Antibody Fv design against a Caldalkalibacillus TrmB-domain protein

The surface this antibody covers is a short, partly acidic loop, the helices on either side of it, and a further helix bearing both charged and hydrophobic side chains. It belongs to the transcription regulator TrmB N-terminal domain-containing protein of Caldalkalibacillus. Every structure and binding effect described here is computed, not measured.

Target: MPCTQPESFLSSTEIRFYLQALLDQPLTETELSKQVQHPLFKVRSTVRELARLGYVQQEEHVSLTEKGLTYLRGAQETQDT

Starting Fv: VH: EVQLVQSGAEVKKPGASVKVSCKASGYIFTIYSMHWVRQAPGQGLEWMGRISTNTGSTNYAQKFQGRVTMTRDTSISTAYMELSRLRSDDTAVYYCARSFLDYWGQGTLVTVSS VL: QSVLTQPPSVSEAPRQRVTISCSGSSSNSGPIRFHWYQQLPGKAPKLLIYYNFFRHAGVSDRFSGSKSGTSASLAISGLQSEDEADYYCAALDSRLRERVFGGGTKLTVL

Here is the predicted structure of the unmutated complex.
């Protein structure tokens, strides 16, 4: 019954890549850009999409939501099996 | 197979500095930050700071700001923590721990005695 | 500064269940993601629970975490003698971006 999120331009690999980078602590977009080695304009676009999907929230720093952490952990369990 | 191996115990006099190393193996060093946590004898855990092993950027606990320096050498997968102007209440076991503290080194005892 | 308060000790009989509390106190937005560590005597800490309730790899399902507001609890069911250890909660102080540990709880299995 529950629908998946609307389609996104982000692959599951790219989603996990960004969420993993936020696992240790919240980051500003500039810090995240350095961490994932992507240009800032791409990071801003990606963060906006991750927020639309409900995986992150942003005030001063981008941080994981519980939904984002659950997504990341679900992917981890699949890889570990 | 993830291992964090720390340098050996040290005895220092007040006013000196100590530099503890933490060599990582079993994973790609630059993917995970390194944290430093200490524990005085019979006491609890105290977070000191972290370093991004990828970028070298650091976040230090306020208590240690100005006395602690964290560095890394990616060519040998090793993180370092240096604490300066030592005093007797810096006597502790110093641990390195990988991102969100999931794997820990064995600890390094630093004794500061007059 | 954020402070995480734990009882200094708890004890319970083998096979029983115990809970260890962790109460947050903060002058800004409080910690919302708690981690739990077990430290056996003479050993480095070991991650048990991260982000409130996820078990780390290899951790028995006898360990569980929960959270309510700025407080968290670690529950250990089916207590065994090897569970005797110190237990620490931890959180990120989001304003300072510092990790904060609770004072630790010594668990004795009687």

Numbering is sequential along each chain. At the start, target Asp24 is ringed by heavy-chain Ser33, His35, Arg50 and CDR-H3, and by light-chain Arg99. CDR-H2 meets target Gln35, CDR-L3 reaches Pro26 and Glu31, and CDR-L2 lies along Glu66, Leu69 and Arg73. Each candidate is built on the template, the best design so far.

Predicted binding after heavy-chain I31N+N54V is stronger. In CDR-H2, Asn54 hydrogen-bonds to the backbone of target Gln35, whereas Val54 rests against Gln35 and Gln37, whose methylene groups may suit a small hydrophobic neighbour. In CDR-H1, Asn31 grazes target Phe17 and Gln35, where Ile31 has no lasting contact. Either mutation could be responsible, and both enter the template.

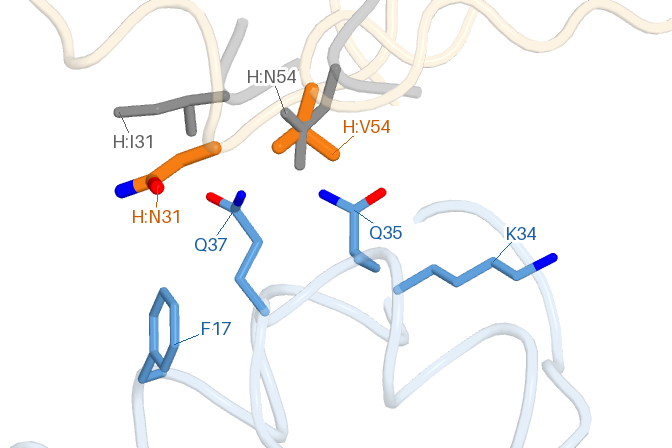
Heavy-chain I31N+N54V, with old side chains gray, new ones orange, and target Phe17, Lys34, Gln35 and Gln37 blue. Dashes in these pictures mark polar contacts in a single prediction; the text counts only contacts that most of the models share.

In a word, the prediction for heavy-chain Y32Q+V54Q with light-chain Y51V+R97K is worse, and by a wide margin. No reliable pose emerges, so only the old contacts can be read. Heavy-chain Tyr32 engages target Gln20, and Val54 covers Gln35 and Gln37. Light-chain Tyr51 sits on target Leu23 and Leu69, and Arg97 pairs with Glu31. Disturbing so many sites leaves the cause open.

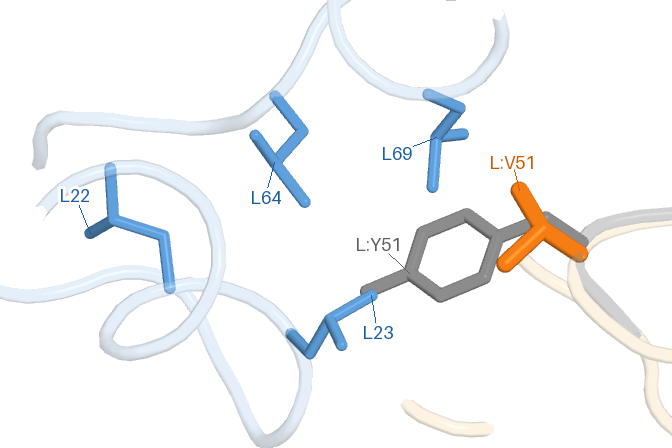
Light-chain Y51V laid onto the template's pose, near target Leu23 and Leu69.

Computed affinity following light-chain L92Y+R97S turns out far lower. In CDR-L3, Tyr92 extends the leucine's contact with target Gln25 to Pro26. Ser97, however, keeps nothing of the arginine's salt bridge to target Glu31 or its hydrogen bonds to His61 and the Pro26 backbone, and the pose moves. Serine is probably too short to reach them.

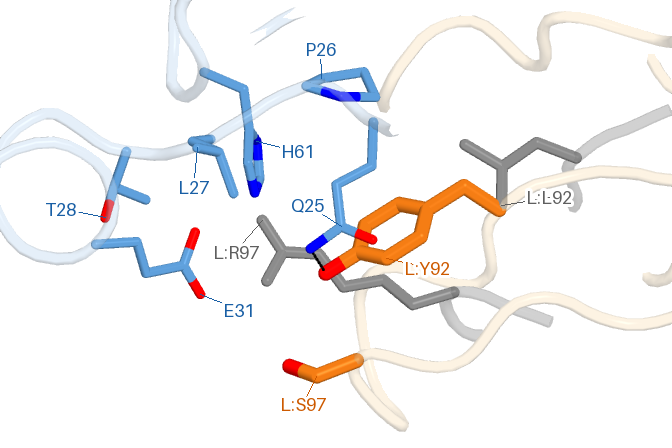
Light-chain L92Y+R97S with target Gln25, Pro26, Glu31 and His61.

Set against the template, light-chain R33N+F54W is predicted to underperform it. Asn33 in CDR-L1 gives up the arginine's hydrogen bond to the target Leu64 backbone, while Trp54 in CDR-L2 covers target Leu69 and Arg73 as phenylalanine does. Heavy-chain Tyr32 also stops packing against target Gln20. The larger ring appears to offer nothing to offset these losses.

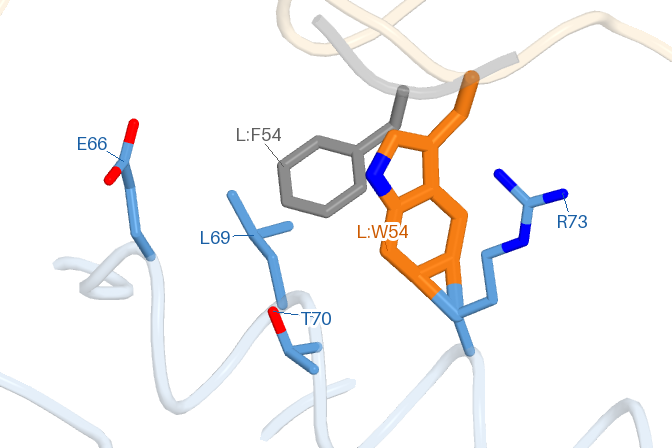
Light-chain F54W with target Glu66, Leu69, Thr70 and Arg73.

Modelled binding after heavy-chain S99Q+F100L with light-chain F53H+L96T is stronger. In CDR-H3, Gln99 keeps the serine's contact with target Asp24, reaches Leu23 and hydrogen-bonds to the Gln20 backbone. Leu100 preserves the phenylalanine's contacts. Light-chain His53 hydrogen-bonds to target Glu66, a carboxylate that Phe53 only brushes, and light-chain position 96 remains without a partner. The new polar contacts plausibly explain the gain, though no mutation is isolated. All four are carried forward.

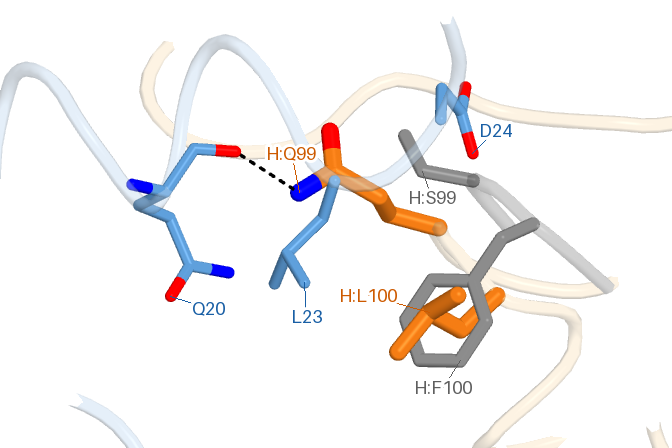
Heavy-chain S99Q+F100L with target Gln20, Leu23 and Asp24.

Summed up in a word, light-chain Y51F+R99Q is predicted to be neutral. Phe51 lacks the tyrosine's hydrogen bond to the target Leu23 backbone but lies against Leu23 and Leu69. Light-chain Gln99 drops the arginine's salt bridge and hydrogen bond to target Asp24, and heavy-chain Leu100 loses its backbone bond there. New hydrogen bonds to target Gln25 from heavy-chain Arg50 and light-chain Arg97 may compensate. The template stays.

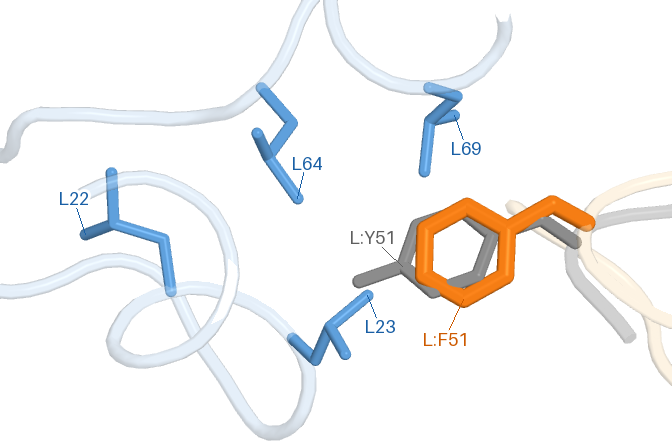
Light-chain Y51F with target Leu22, Leu23, Leu64 and Leu69.

Predicted affinity following heavy-chain H35F with light-chain R33H turns out lower. Phe35 in CDR-H1 touches target Asp24 but cannot hydrogen-bond to it as histidine does. Asp24 also loses its bonds to light-chain Arg99's charge and the heavy-chain Leu100 backbone, although it gains one from heavy-chain Gln99. Light-chain His33 forfeits only a faint contact with target Leu64, so a nonpolar ring beside the carboxylate seems the likelier cost.

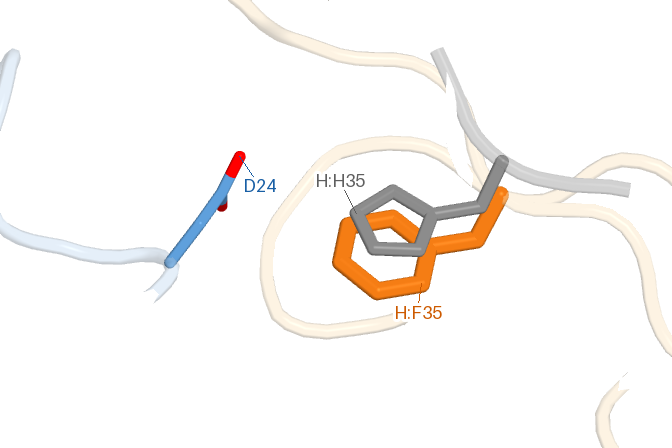
Heavy-chain H35F beside target Asp24.

Compared with the template, light-chain R55K+R97Y underperforms in the prediction. Lys55 retains a hydrogen bond to target Arg73 made through the binder's backbone. Tyr97 leans on target Gln25 and Pro26 but makes none of the arginine's polar links to Pro26, Glu31 and His61. Aromatic packing seems a poor exchange for them.

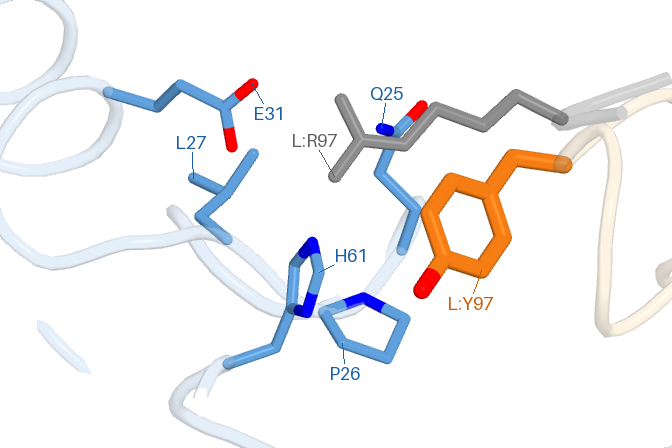
Light-chain R97Y with target Gln25, Pro26, Glu31 and His61.

Binding after light-chain Y51N+R97K is expected to be much weaker. Asn51 still meets target Leu69 but loses the bond to the Leu23 backbone. Lys97 keeps the positive charge, yet merely skims target Gln25, Pro26 and His61, with no salt bridge to Glu31. Arginine's longer reach and forked head may be needed, though the missing ring at position 51 could matter as much.

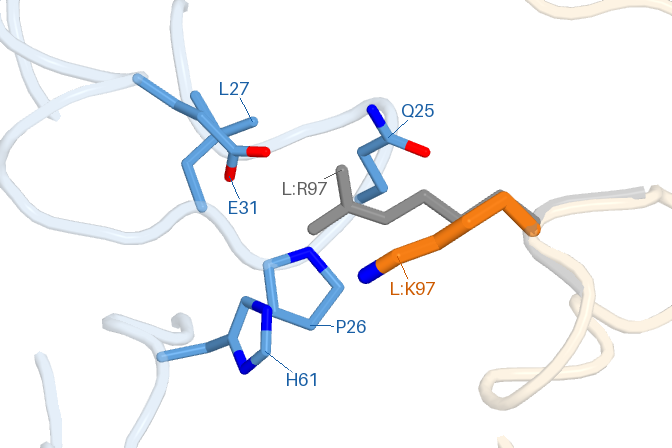
Light-chain R97K with target Gln25, Pro26, Glu31 and His61.

The word for light-chain Y50L+F54Y, as modelled, is neutral. Framework position 50 only grazes target Arg73 with either side chain. Phe54 spans target Glu66, Leu69, Thr70 and Arg73, whereas Tyr54 retains just Arg73. A new salt bridge from light-chain Arg33 to target Glu66 may balance this. Neither mutation is kept.

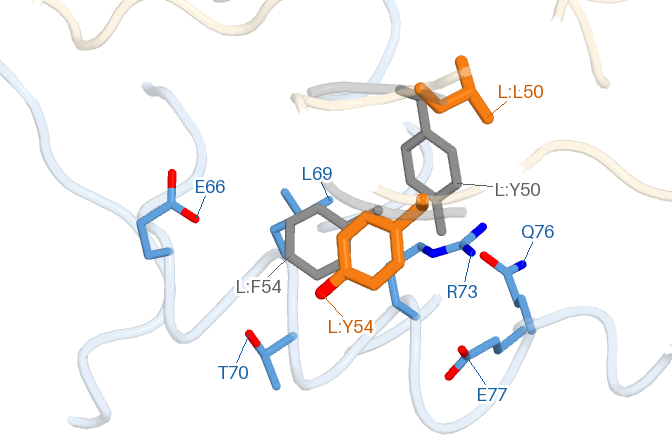
Light-chain Y50L+F54Y with target Glu66, Leu69, Thr70 and Arg73.

Computed affinity following heavy-chain S33I+S52N+V54A with light-chain Y51I comes out far lower. This candidate cannot be placed on the target with confidence. In the template, the two serines hydrogen-bond to target Asp24 and Gln35, Val54 covers Gln35 and Gln37, and Tyr51 links Leu23 and Leu69. Crowding at Asp24 and removal of the aromatic ring are both plausible causes.

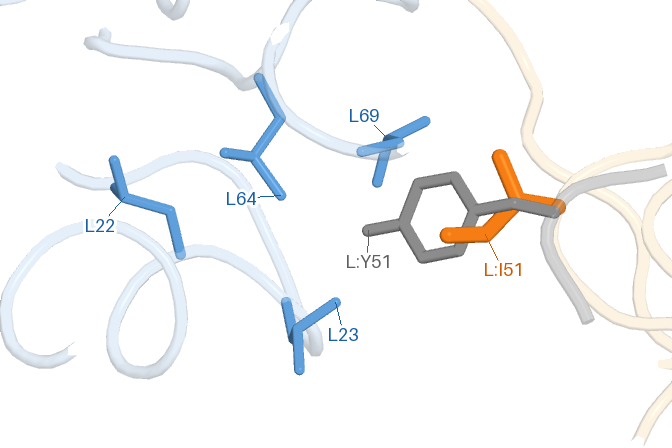
Light-chain Y51I laid onto the template's pose, near target Leu23 and Leu69.

Against the template, heavy-chain S33Y+S52D is predicted to underperform badly. Tyr33 hydrogen-bonds to target Gln35 instead of Asp24, and Asp52 loses the serine's bond to Gln35. The Fv shifts, breaking the bonds from heavy-chain His35 and Arg50 to Asp24. The tyrosine may be too bulky, and an added carboxylate may be unwelcome near this acidic patch.

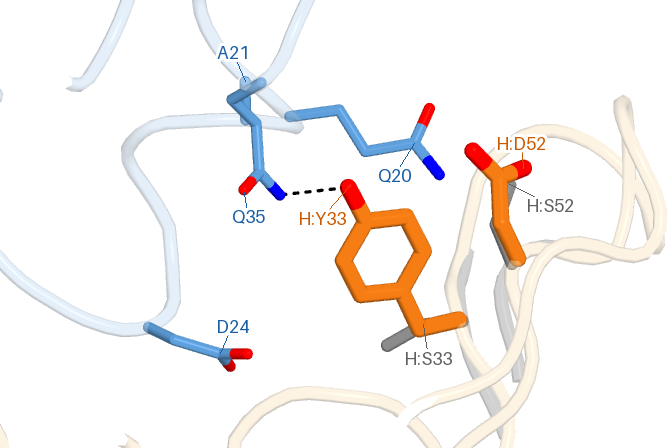
Heavy-chain S33Y+S52D, with the old binder laid onto the new pose, near target Gln20, Asp24 and Gln35.

Predicted binding after heavy-chain S52R+S57K is stronger. The contacts do not readily explain it. Arg52 trades the serine's hydrogen bond to target Gln35 for glancing contacts with Gln25, Leu27 and Gln35, and position 57 has no stable partner before or after. Heavy-chain Arg50 gains a bond to target Gln25, while Ser33 loses its bond to Asp24. Extra positive charge in CDR-H2 may attract target Asp24 and Glu31 from a distance. Both mutations join the template.

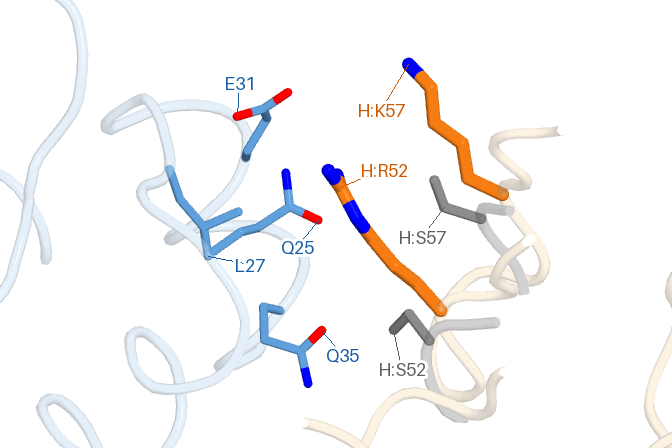
Heavy-chain S52R+S57K with target Gln25, Leu27, Glu31 and Gln35.

Put in one word, the prediction for heavy-chain T53P with light-chain R99W is neutral. Neither threonine nor proline at that CDR-H2 position holds a target contact. Trp99 replaces the arginine's salt bridge and hydrogen bond to target Asp24 with simple packing, while heavy-chain Ser33 regains its bond there. Light-chain Arg99 again looks replaceable, and the template is unchanged.

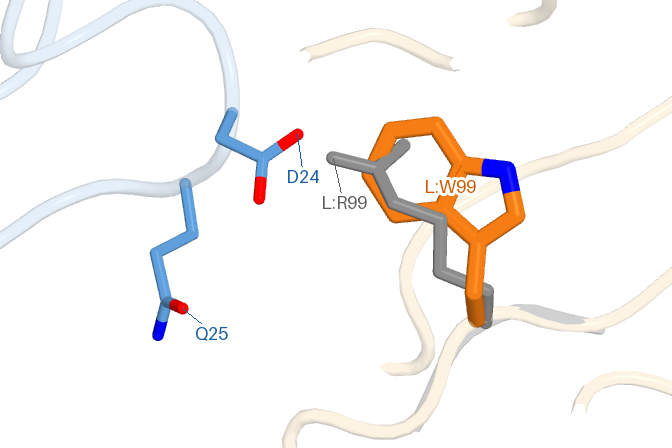
Light-chain R99W with target Asp24 and Gln25.

Modelled affinity following light-chain H56F+L92Y turns out essentially unchanged. Phe56 loses the histidine's faint contact with target Arg73. Tyr92 adds a hydrogen bond to target Gln25 and contact with Pro26, perhaps offset by the loss of heavy-chain Arg50's salt bridge to Asp24 and light-chain Arg55's bond to Arg73. The pair is not adopted, but it points to R97S as the main liability in L92Y+R97S.

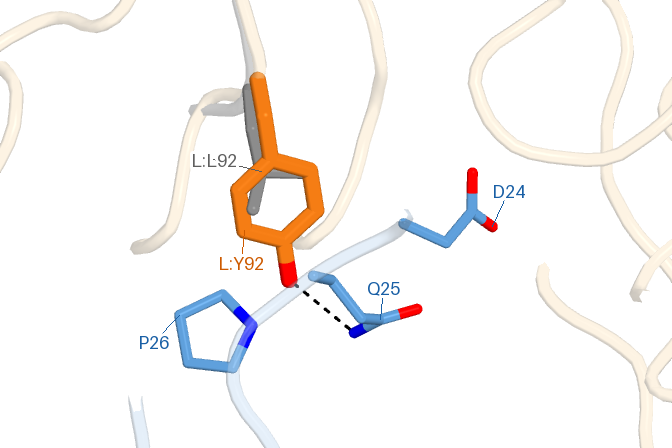
Light-chain L92Y with target Asp24, Gln25 and Pro26.

Set beside the template, light-chain R33W+Y51S is predicted to fall far short. There is no dependable pose to inspect. In the template, Arg33 only brushes target Leu64 and Leu69, whereas Tyr51 nestles against Leu23 and Leu69 and bonds to the Leu23 backbone. Serine probably leaves that hydrophobic patch uncovered, though the tryptophan's bulk could also interfere.

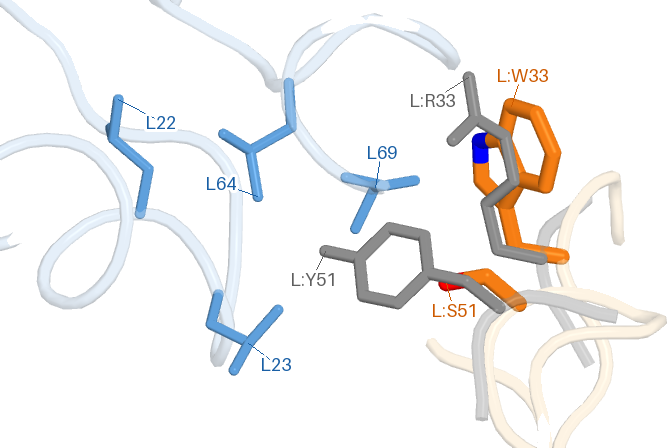
Light-chain R33W+Y51S laid onto the template's pose, near target Leu23, Leu64 and Leu69.

The best design carries heavy-chain I31N+S52R+N54V+S57K+S99Q+F100L and light-chain F53H+L96T. It is predicted to bind far better than the starting Fv, and its interface is modelled with confidence.

Final Fv: VH: EVQLVQSGAEVKKPGASVKVSCKASGYIFTNYSMHWVRQAPGQGLEWMGRIRTVTGKTNYAQKFQGRVTMTRDTSISTAYMELSRLRSDDTAVYYCARQLLDYWGQGTLVTVSS VL: QSVLTQPPSVSEAPRQRVTISCSGSSSNSGPIRFHWYQQLPGKAPKLLIYYNHFRHAGVSDRFSGSKSGTSASLAISGLQSEDEADYYCAALDSRTRERVFGGGTKLTVL

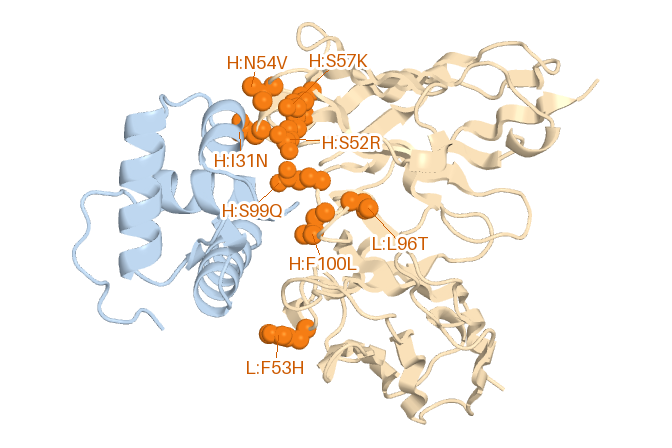
The whole final complex, with the target pale blue, the binder pale orange and side chains that differ from the start as orange spheres.

The predictions favor a polar setting for target Asp24, supplied by heavy-chain His35, Arg50 and the Leu100 backbone, with a small residue at heavy-chain position 33. On the light chain they favor arginine at 97, reaching target Glu31 and the Pro26 backbone, and an aromatic ring at 51 over target Leu23 and Leu69, where the hydroxyl seems optional. Light-chain Phe54 covers the target helix from Glu66 to Arg73. These preferences are inferred from mutations made in groups.

Predicted gains accompany a compact hydrophobic residue at heavy-chain 54, a longer polar one at heavy-chain 99, positive charge at heavy-chain 52 and 57, and a hydrogen-bonding partner for target Glu66 at light-chain 53. Light-chain 50, 92 and 99 appear more tolerant. The predictions disfavor bulky replacements at heavy-chain 33, a nonpolar ring at heavy-chain 35, an acid at heavy-chain 52, loss of the ring at light-chain 51, and every replacement tried for light-chain Arg33 or Arg97, even lysine at 97.